# Minibinder variants against Drosophila LSM12 homolog A

The target was the Sm domain of LSM12 homolog A from Drosophila melanogaster. Its binding site comprised an exposed strand edge and the neighbouring strands and loops.

Target sequence: VNAVNDCFSIGSTVVCTTCFNEEVEGEVLAFDHNTKMLILKCRSKSTEELSDIYAMNLSLCSNVQVIKEC

Starting binder, 83 residues: SISRLIRGVGEVLTEAFEGVEAGEITYMKRTLYDDNDNEFSLEIQYFPKKKAAHVILTIDIKDEKVLRQVVEAMLEVYRKYLQ

This is the structural model for those sequences.
């Protein structure tokens, strides 16, 4: 599901390609409509039970999809 | 209580935005503590020339209310510098 025009619900799972050309997939923690900042909770890369909180400007992402709605 | 953690997150992000305007890649790592002296690590990769912040806060937050407060602190800084 492509939902670029929808508000992102907290708890939804989103995948997007960043301006660094990397794909990020995570659970939406916040979306600020004014700044277009999207905050995702992602699994840590370092096999730990920790989470990485990614902050990215959605206006600079090129492929945004909501893959699970909450 | 998490007041100390929330304040710390905001201060570190503000420091990053104000103090590292000339570099293409900026790395900063800080150790933060909550009011109970639990330790948290905040790593920042900041790319000022691309208008995108790549901020990673590596933490074990299980309380969703606490997590939301941390997120709001991050957004407050972004609103100041991206508006």
């Amino acid at each position: 599901v492509n939902a670029v025009n929808d508000c992102f619900s907290i708890g939804s799972t989103v995948v997007c390609t960043t301006c660094f050309n990397e794909e990020v997939e995570g659970e939406v923690l916040a979306f600020d409509h004014n700044t277009k900042m999207l905050i995702l909770k992602c699994r840590s890369k370092s096999t730990e039970e920790l989470s990485d909180i990614y902050a990215m400007n959605l206006s600079l992402c090129s492929n945004v999809q909501v893959i699970k709605e909450c | 209580s998490i007041s100390r953690l929330i304040r710390g997150v905001g201060e570190v992000l503000t420091e990053a935005f104000e103090g590292v305007e000339a570099g293409e890649i900026t790395y900063m790592k800080r150790t933060l503590y909550d009011d109970n002296d639990n330790e948290f690590s905040l790593e920042i990769q900041y790319f000022p020339k691309k208008k995108a912040a790549h901020v990673i806060l590596t933490i074990d937050i299980k309380d969703e209310k606490v997590l939301r407060q941390v997120v709001e602190a991050m957004l407050e800084v972004y609103r100041k510098y991206l508006q």

All structures and outcomes here are model predictions, and experiments might show different effects on binding.

Initially, binder strand 3 paired with the backbone of target S51 and I53, while helix 2 lay against target L29, M37, I39, I53 and A55. Each round modified the incumbent, the best design so far, and swaps were carried forward only where stated. Residues belong to the binder unless labelled as the target's.

Round 1. E43K in strand 2 and K49E in a loop reversed two charges that had no stable target contact. The pair was flagged as a possible no-op for predicted affinity. Neither new residue engaged the target, which probably explains the indifference.

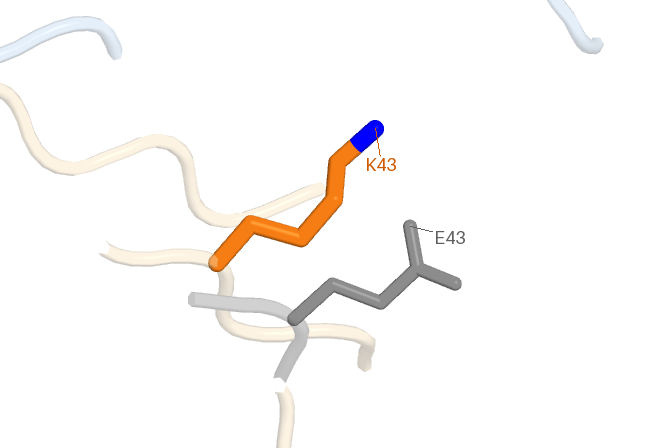
E43K, with no target residue near enough to draw; close-ups show old side chains gray, new ones orange and target residues blue. The close-ups each come from a single predicted structure, whose polar contacts are dashed; the discussion ignores those that don't recur across predictions.

Round 2. A52Y enlarged a strand 3 residue that grazed target L60, and L75V shortened a helix 2 residue resting on target I39. Modelling placed the variant level with the incumbent. Y52 hydrogen-bonded to the backbone of target M56 and N57, and V75 moved to target M37, without evident net benefit.

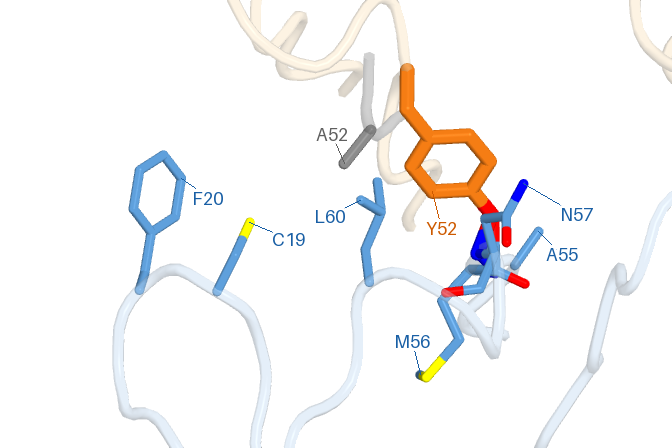
A52Y beside target M56, N57 and L60.

Round 3. A53G and V55I altered strand 3 residues that brushed the target between I53 and M56. The computed interface was likely as good as the incumbent's. Both replacements touched just as lightly, suggesting that these small size changes mattered little.

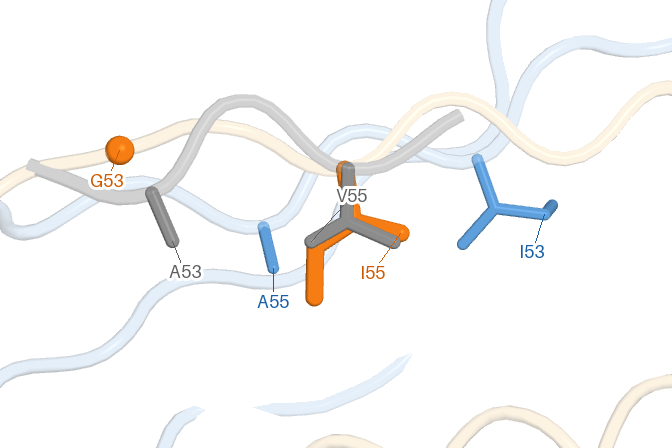
V55I and A53G with target I53 and A55.

Round 4. F47V replaced a strand 2 ring lying on target F20, and Q83H changed the final residue, which touched target T35. The swaps were predicted to leave complex formation about unchanged. V47 reached target C19 and F20, so a smaller hydrophobe apparently sufficed; H83 only skimmed target N34.

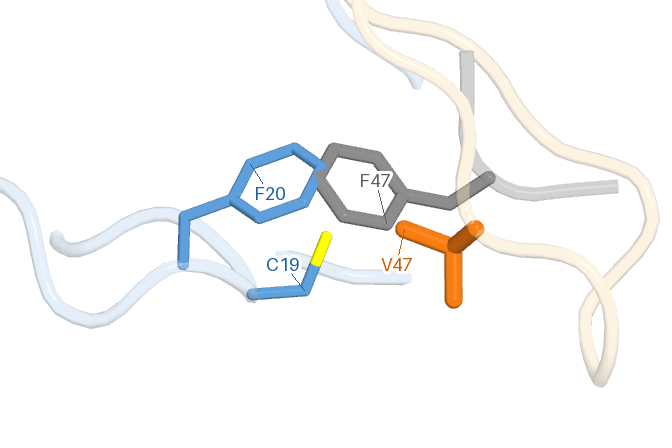
F47V near target C19 and F20, with the old binder overlaid on the new pose.

Round 5. R79H replaced the helix 2 salt-bridge partner of target D32, and L82V shortened a loop residue on target M37. For predicted binding, the pair was detrimental. H79 hydrogen-bonded to target D32, but histidine is usually uncharged, and V82 made no lasting contact. Either lost charge pairing or lost packing could account for the result.

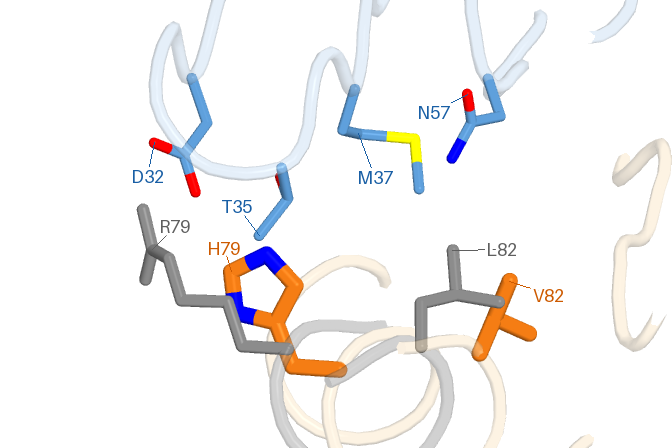
R79H and L82V with target D32, T35 and M37.

Round 6. L57N changed a strand 3 residue whose backbone paired with target I53, and Y78R replaced a helix 2 ring on target M37 and A55. The prediction read as a probable large loss in affinity. The binder could not be placed reliably, leaving its contacts unknown. Charge against a hydrophobic patch, or a polar residue unsettling the strand, may have been responsible.

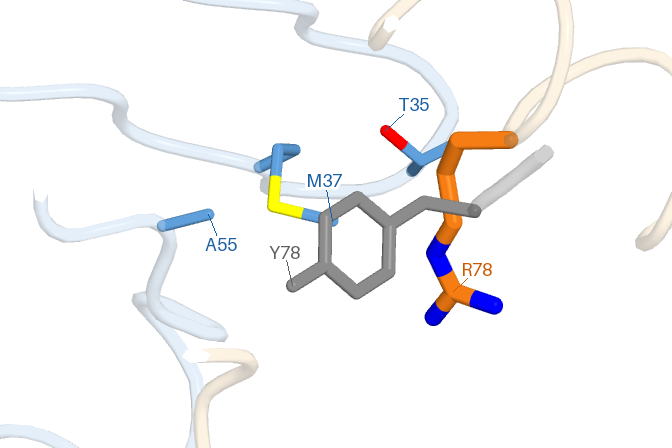
Y78R with target T35, M37 and A55.

Round 7. D60W and Q83Y put aromatics at loop positions touching target L50 and T35, respectively. The computed flag was for little change in affinity. W60 packed against target E49 and L50 and hydrogen-bonded to the former, while Y83 had no persistent partner. L67 and M74 lost contact with target I53, possibly offsetting any gain.

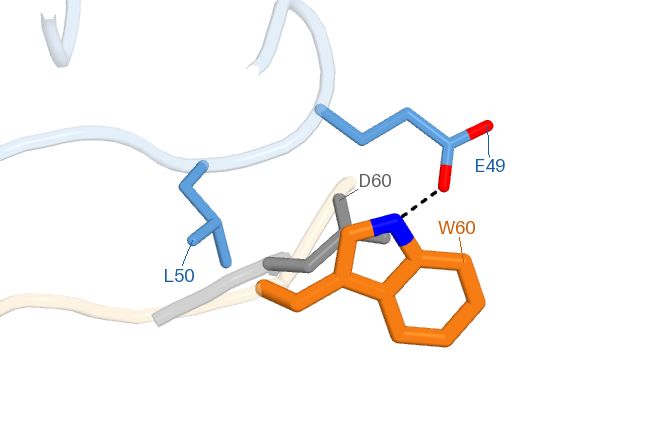
D60W beside target E49 and L50.

Round 8. K51L changed a strand 3 residue lacking stable contacts, and Q83Y again replaced the glutamine on target T35. Predicted binding ranked above the incumbent's, and both swaps were kept. L51 grazed target N57 and L60, and Y83 grazed target N34 and T35. Such faint contacts did not explain the gain.

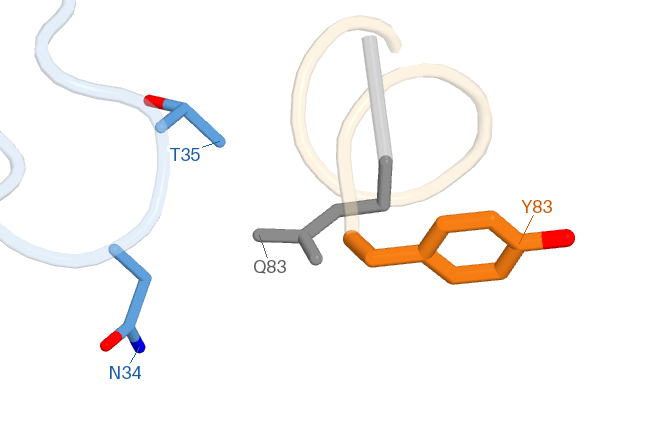
Q83Y beside target N34 and T35.

Round 9. T58K replaced a strand 3 residue that touched target L50 and hydrogen-bonded to target D52; Y78F removed the hydroxyl from the ring on target M37 and A55. The modelled interface was likely better, and this became the incumbent. K58 had no steady partner here, while F78 kept both contacts. A less polar ring may suit that hydrophobic patch, though neither swap was tested alone.

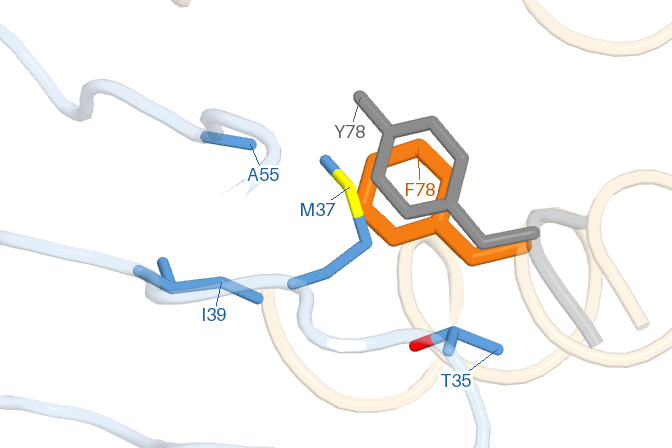
Y78F among target M37, I39 and A55.

Round 10. S41T altered a strand 2 residue without stable contacts, and L51K restored lysine where leucine brushed target N57. Complex formation was expected to be essentially unaffected. Neither replacement held a target contact, suggesting that leucine at 51 was dispensable.

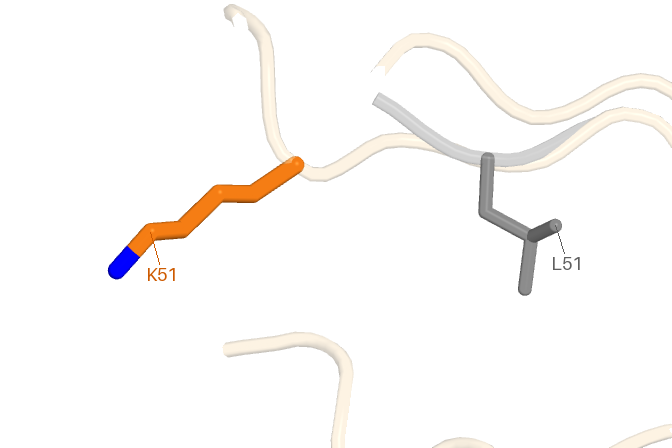
L51K, with the old binder overlaid on the new pose and no target residue close enough to draw.

Round 11. In helix 2, V71L enlarged a residue on target L29 and I39, and F78M replaced the ring on target M37 and A55. For modelled binding, the pair was strongly detrimental. Both positions kept their partners, but R79 lost its salt bridge to target D32. Crowding at 71 or losing the flat ring at 78 may have changed how the helix sat.

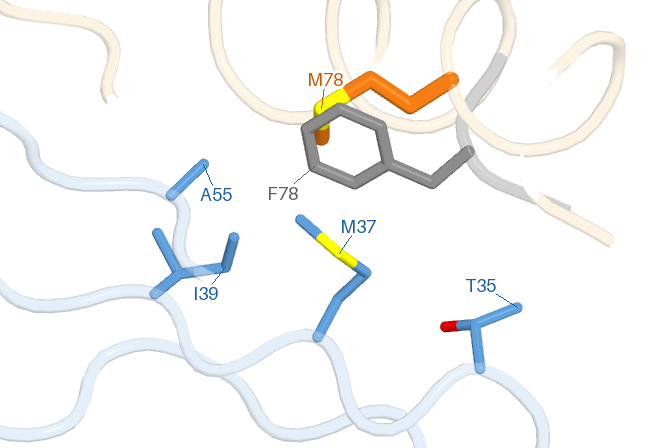
F78M among target M37, I39 and A55.

Round 12. L51Q and A53S added polarity at strand 3 positions lightly touching target N57 and A55, respectively. The prediction suggested no real difference in affinity. The binder shifted, bringing Q51 onto target L60 and S53 onto target F20, which F47 left. Gained and lost contacts may have balanced.

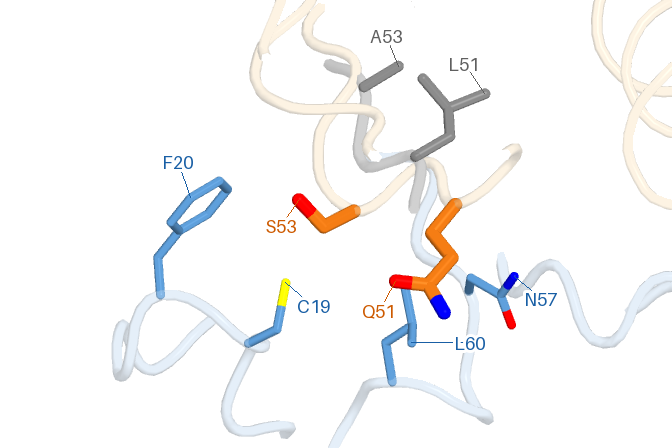
A53S and L51Q near target F20, N57 and L60, with the old binder overlaid on the new pose.

Round 13. Q45Y changed a strand 2 residue on target F20, and Y83N replaced the terminal ring, by then resting on target N34. The pair was flagged for a possible large gain in predicted affinity and was kept. Y45 stayed on target F20, N83 made only glancing contact, and A53 gained a backbone hydrogen bond to target N57. Ring packing or longer strand pairing may have helped, but the swaps' contributions were not separated.

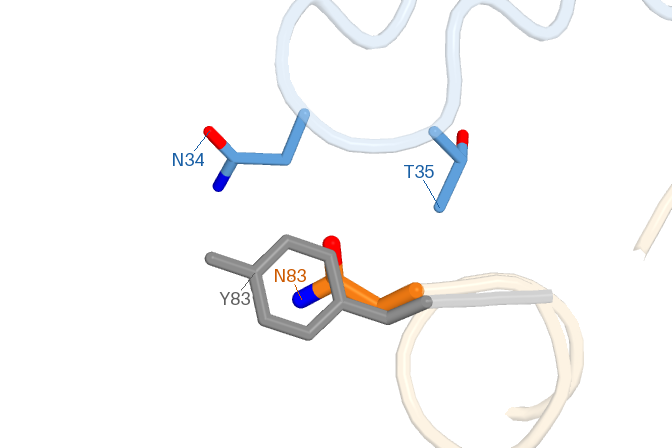
Y83N beside target N34 and T35.

Round 14. Y45D replaced the ring on target F20, and L51Q changed the leucine grazing target N57. Modelling put the variant below the incumbent. Both new residues kept those contacts. Since L51Q was tolerated in round 12, the likelier cause was a negative charge against the nonpolar target ring.

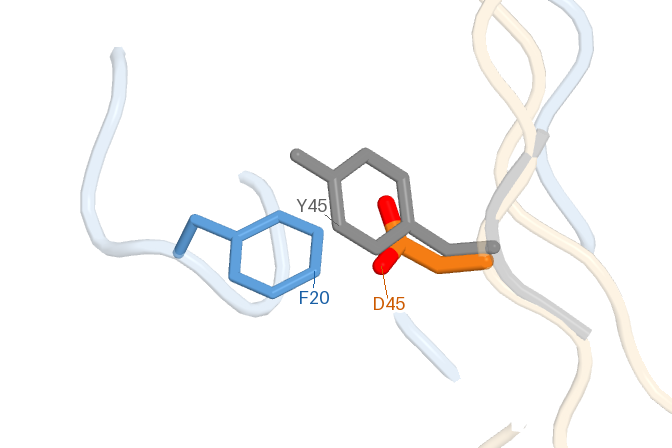
Y45D beside target F20.

Round 15. L51K again replaced the leucine near target N57, and I56V trimmed a strand 3 residue on target Y54. The computed interface was likely slightly better, and both swaps were carried forward. K51 and V56 kept the same partners, so the contacts left this small gain unexplained.

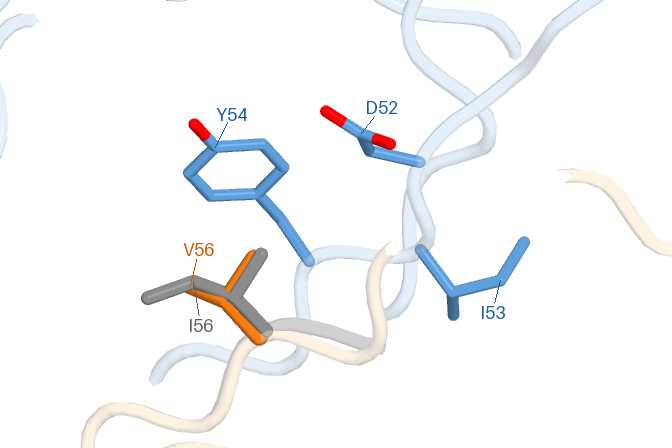
I56V with target D52, I53 and Y54.

Round 16. Y45N replaced the ring on target F20, and N83S shortened the residue skimming target N34 and T35. The swaps were predicted to have little effect on complex formation. Both sets of contacts persisted. Position 45 apparently accepted a neutral amide, which argues against crediting round 13 to the ring alone.

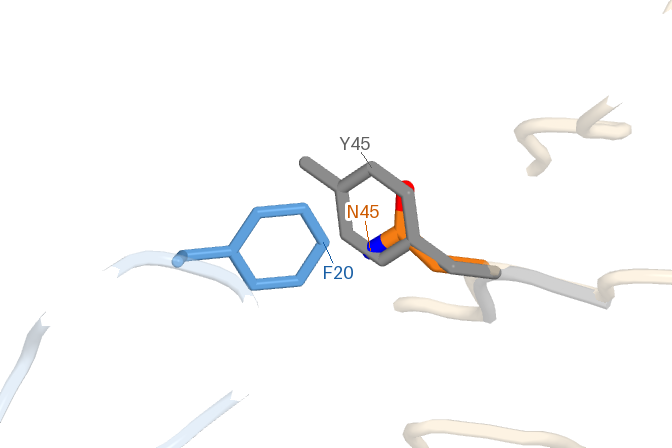
Y45N beside target F20.

Round 17. H54A truncated a strand 3 residue nestled among target T18, C19, F20, Y54 and M56, and F78V removed the ring on target M37 and A55. For expected binding, the pair was highly detrimental. A54 made only faint contacts, and V78 touched target T35 and M37 but no longer target A55. Both smaller side chains probably left space unfilled.

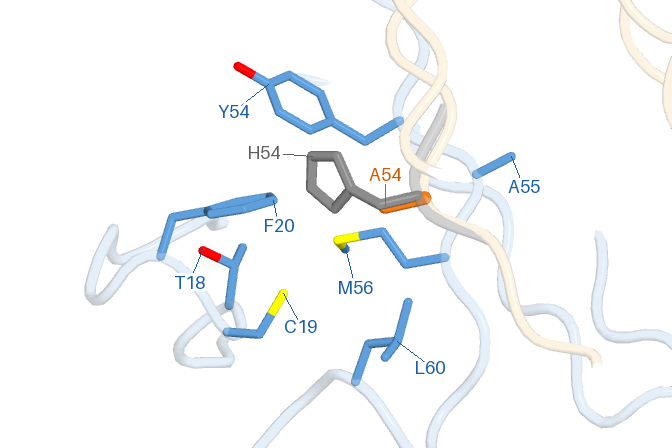
H54A among target T18, C19, F20, Y54 and M56.

Round 18. A52G removed a methyl group lying on target N57 and L60, and A53V enlarged the residue whose backbone paired with target N57. The computed result pointed to a probable loss in affinity. G52 barely reached its partners, while V53 kept the pairing and met target M37. Lost packing, glycine's flexibility or valine's bulk could each have contributed.

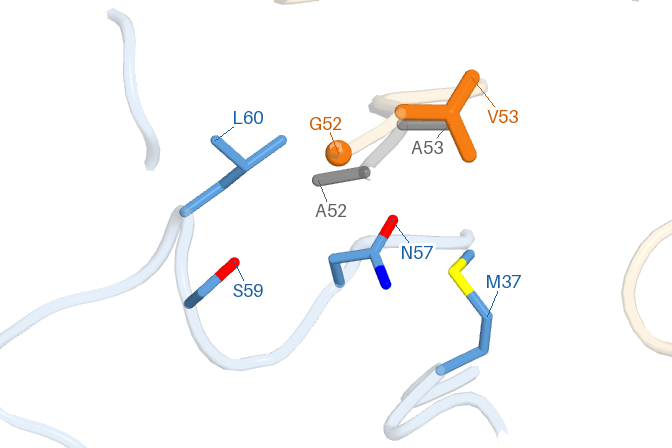
A53V and A52G with target M37, N57 and L60.

The best design came from round 15 and ranked far above the start in predicted binding, with a confidently modelled interface. It carried Q45Y, I56V, T58K, Y78F and Q83N, with position 51 back at lysine.

Final sequence: SISRLIRGVGEVLTEAFEGVEAGEITYMKRTLYDDNDNEFSLEIYYFPKKKAAHVVLKIDIKDEKVLRQVVEAMLEVFRKYLN

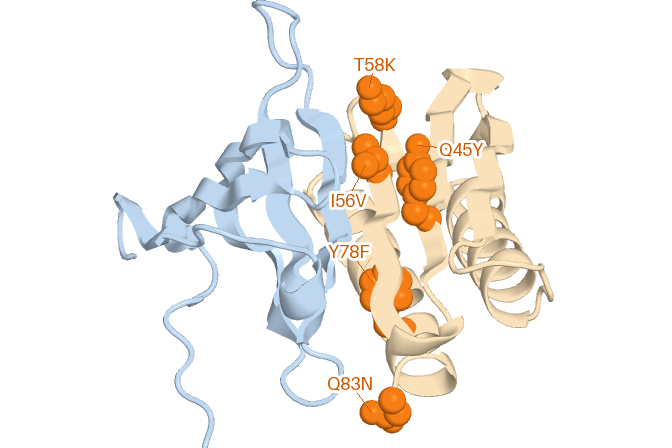
The final complex, with the target pale blue, the binder pale orange and side chains differing from the start as orange spheres.

The predictions favored a binder that extended the target's sheet, with the backbone of A53, V55, L57 and D60 bonded to target N57, A55, I53 and S51. Along that strand, they favored histidine at 54 filling the space by target F20 and Y54, and a modest hydrophobe at 56. Nearby, position 45 suited an uncharged residue against target F20. Positions 51 and 83 tolerated varied side chains.

On the helical side, the favored arrangement had valine at 71 on target L29 and I39, an aromatic ring at 78 on target M37 and A55, arginine at 79 for target D32, and leucine at 82 on target M37. Because swaps came in pairs, these individual preferences remain inferences. The predictions favored avoiding aspartate at 45, glycine at 52 combined with valine at 53, truncation at 54 or 82, polarity at 57, extra bulk at 71, loss of charge at 79 and, most consistently, a nonaromatic residue at 78.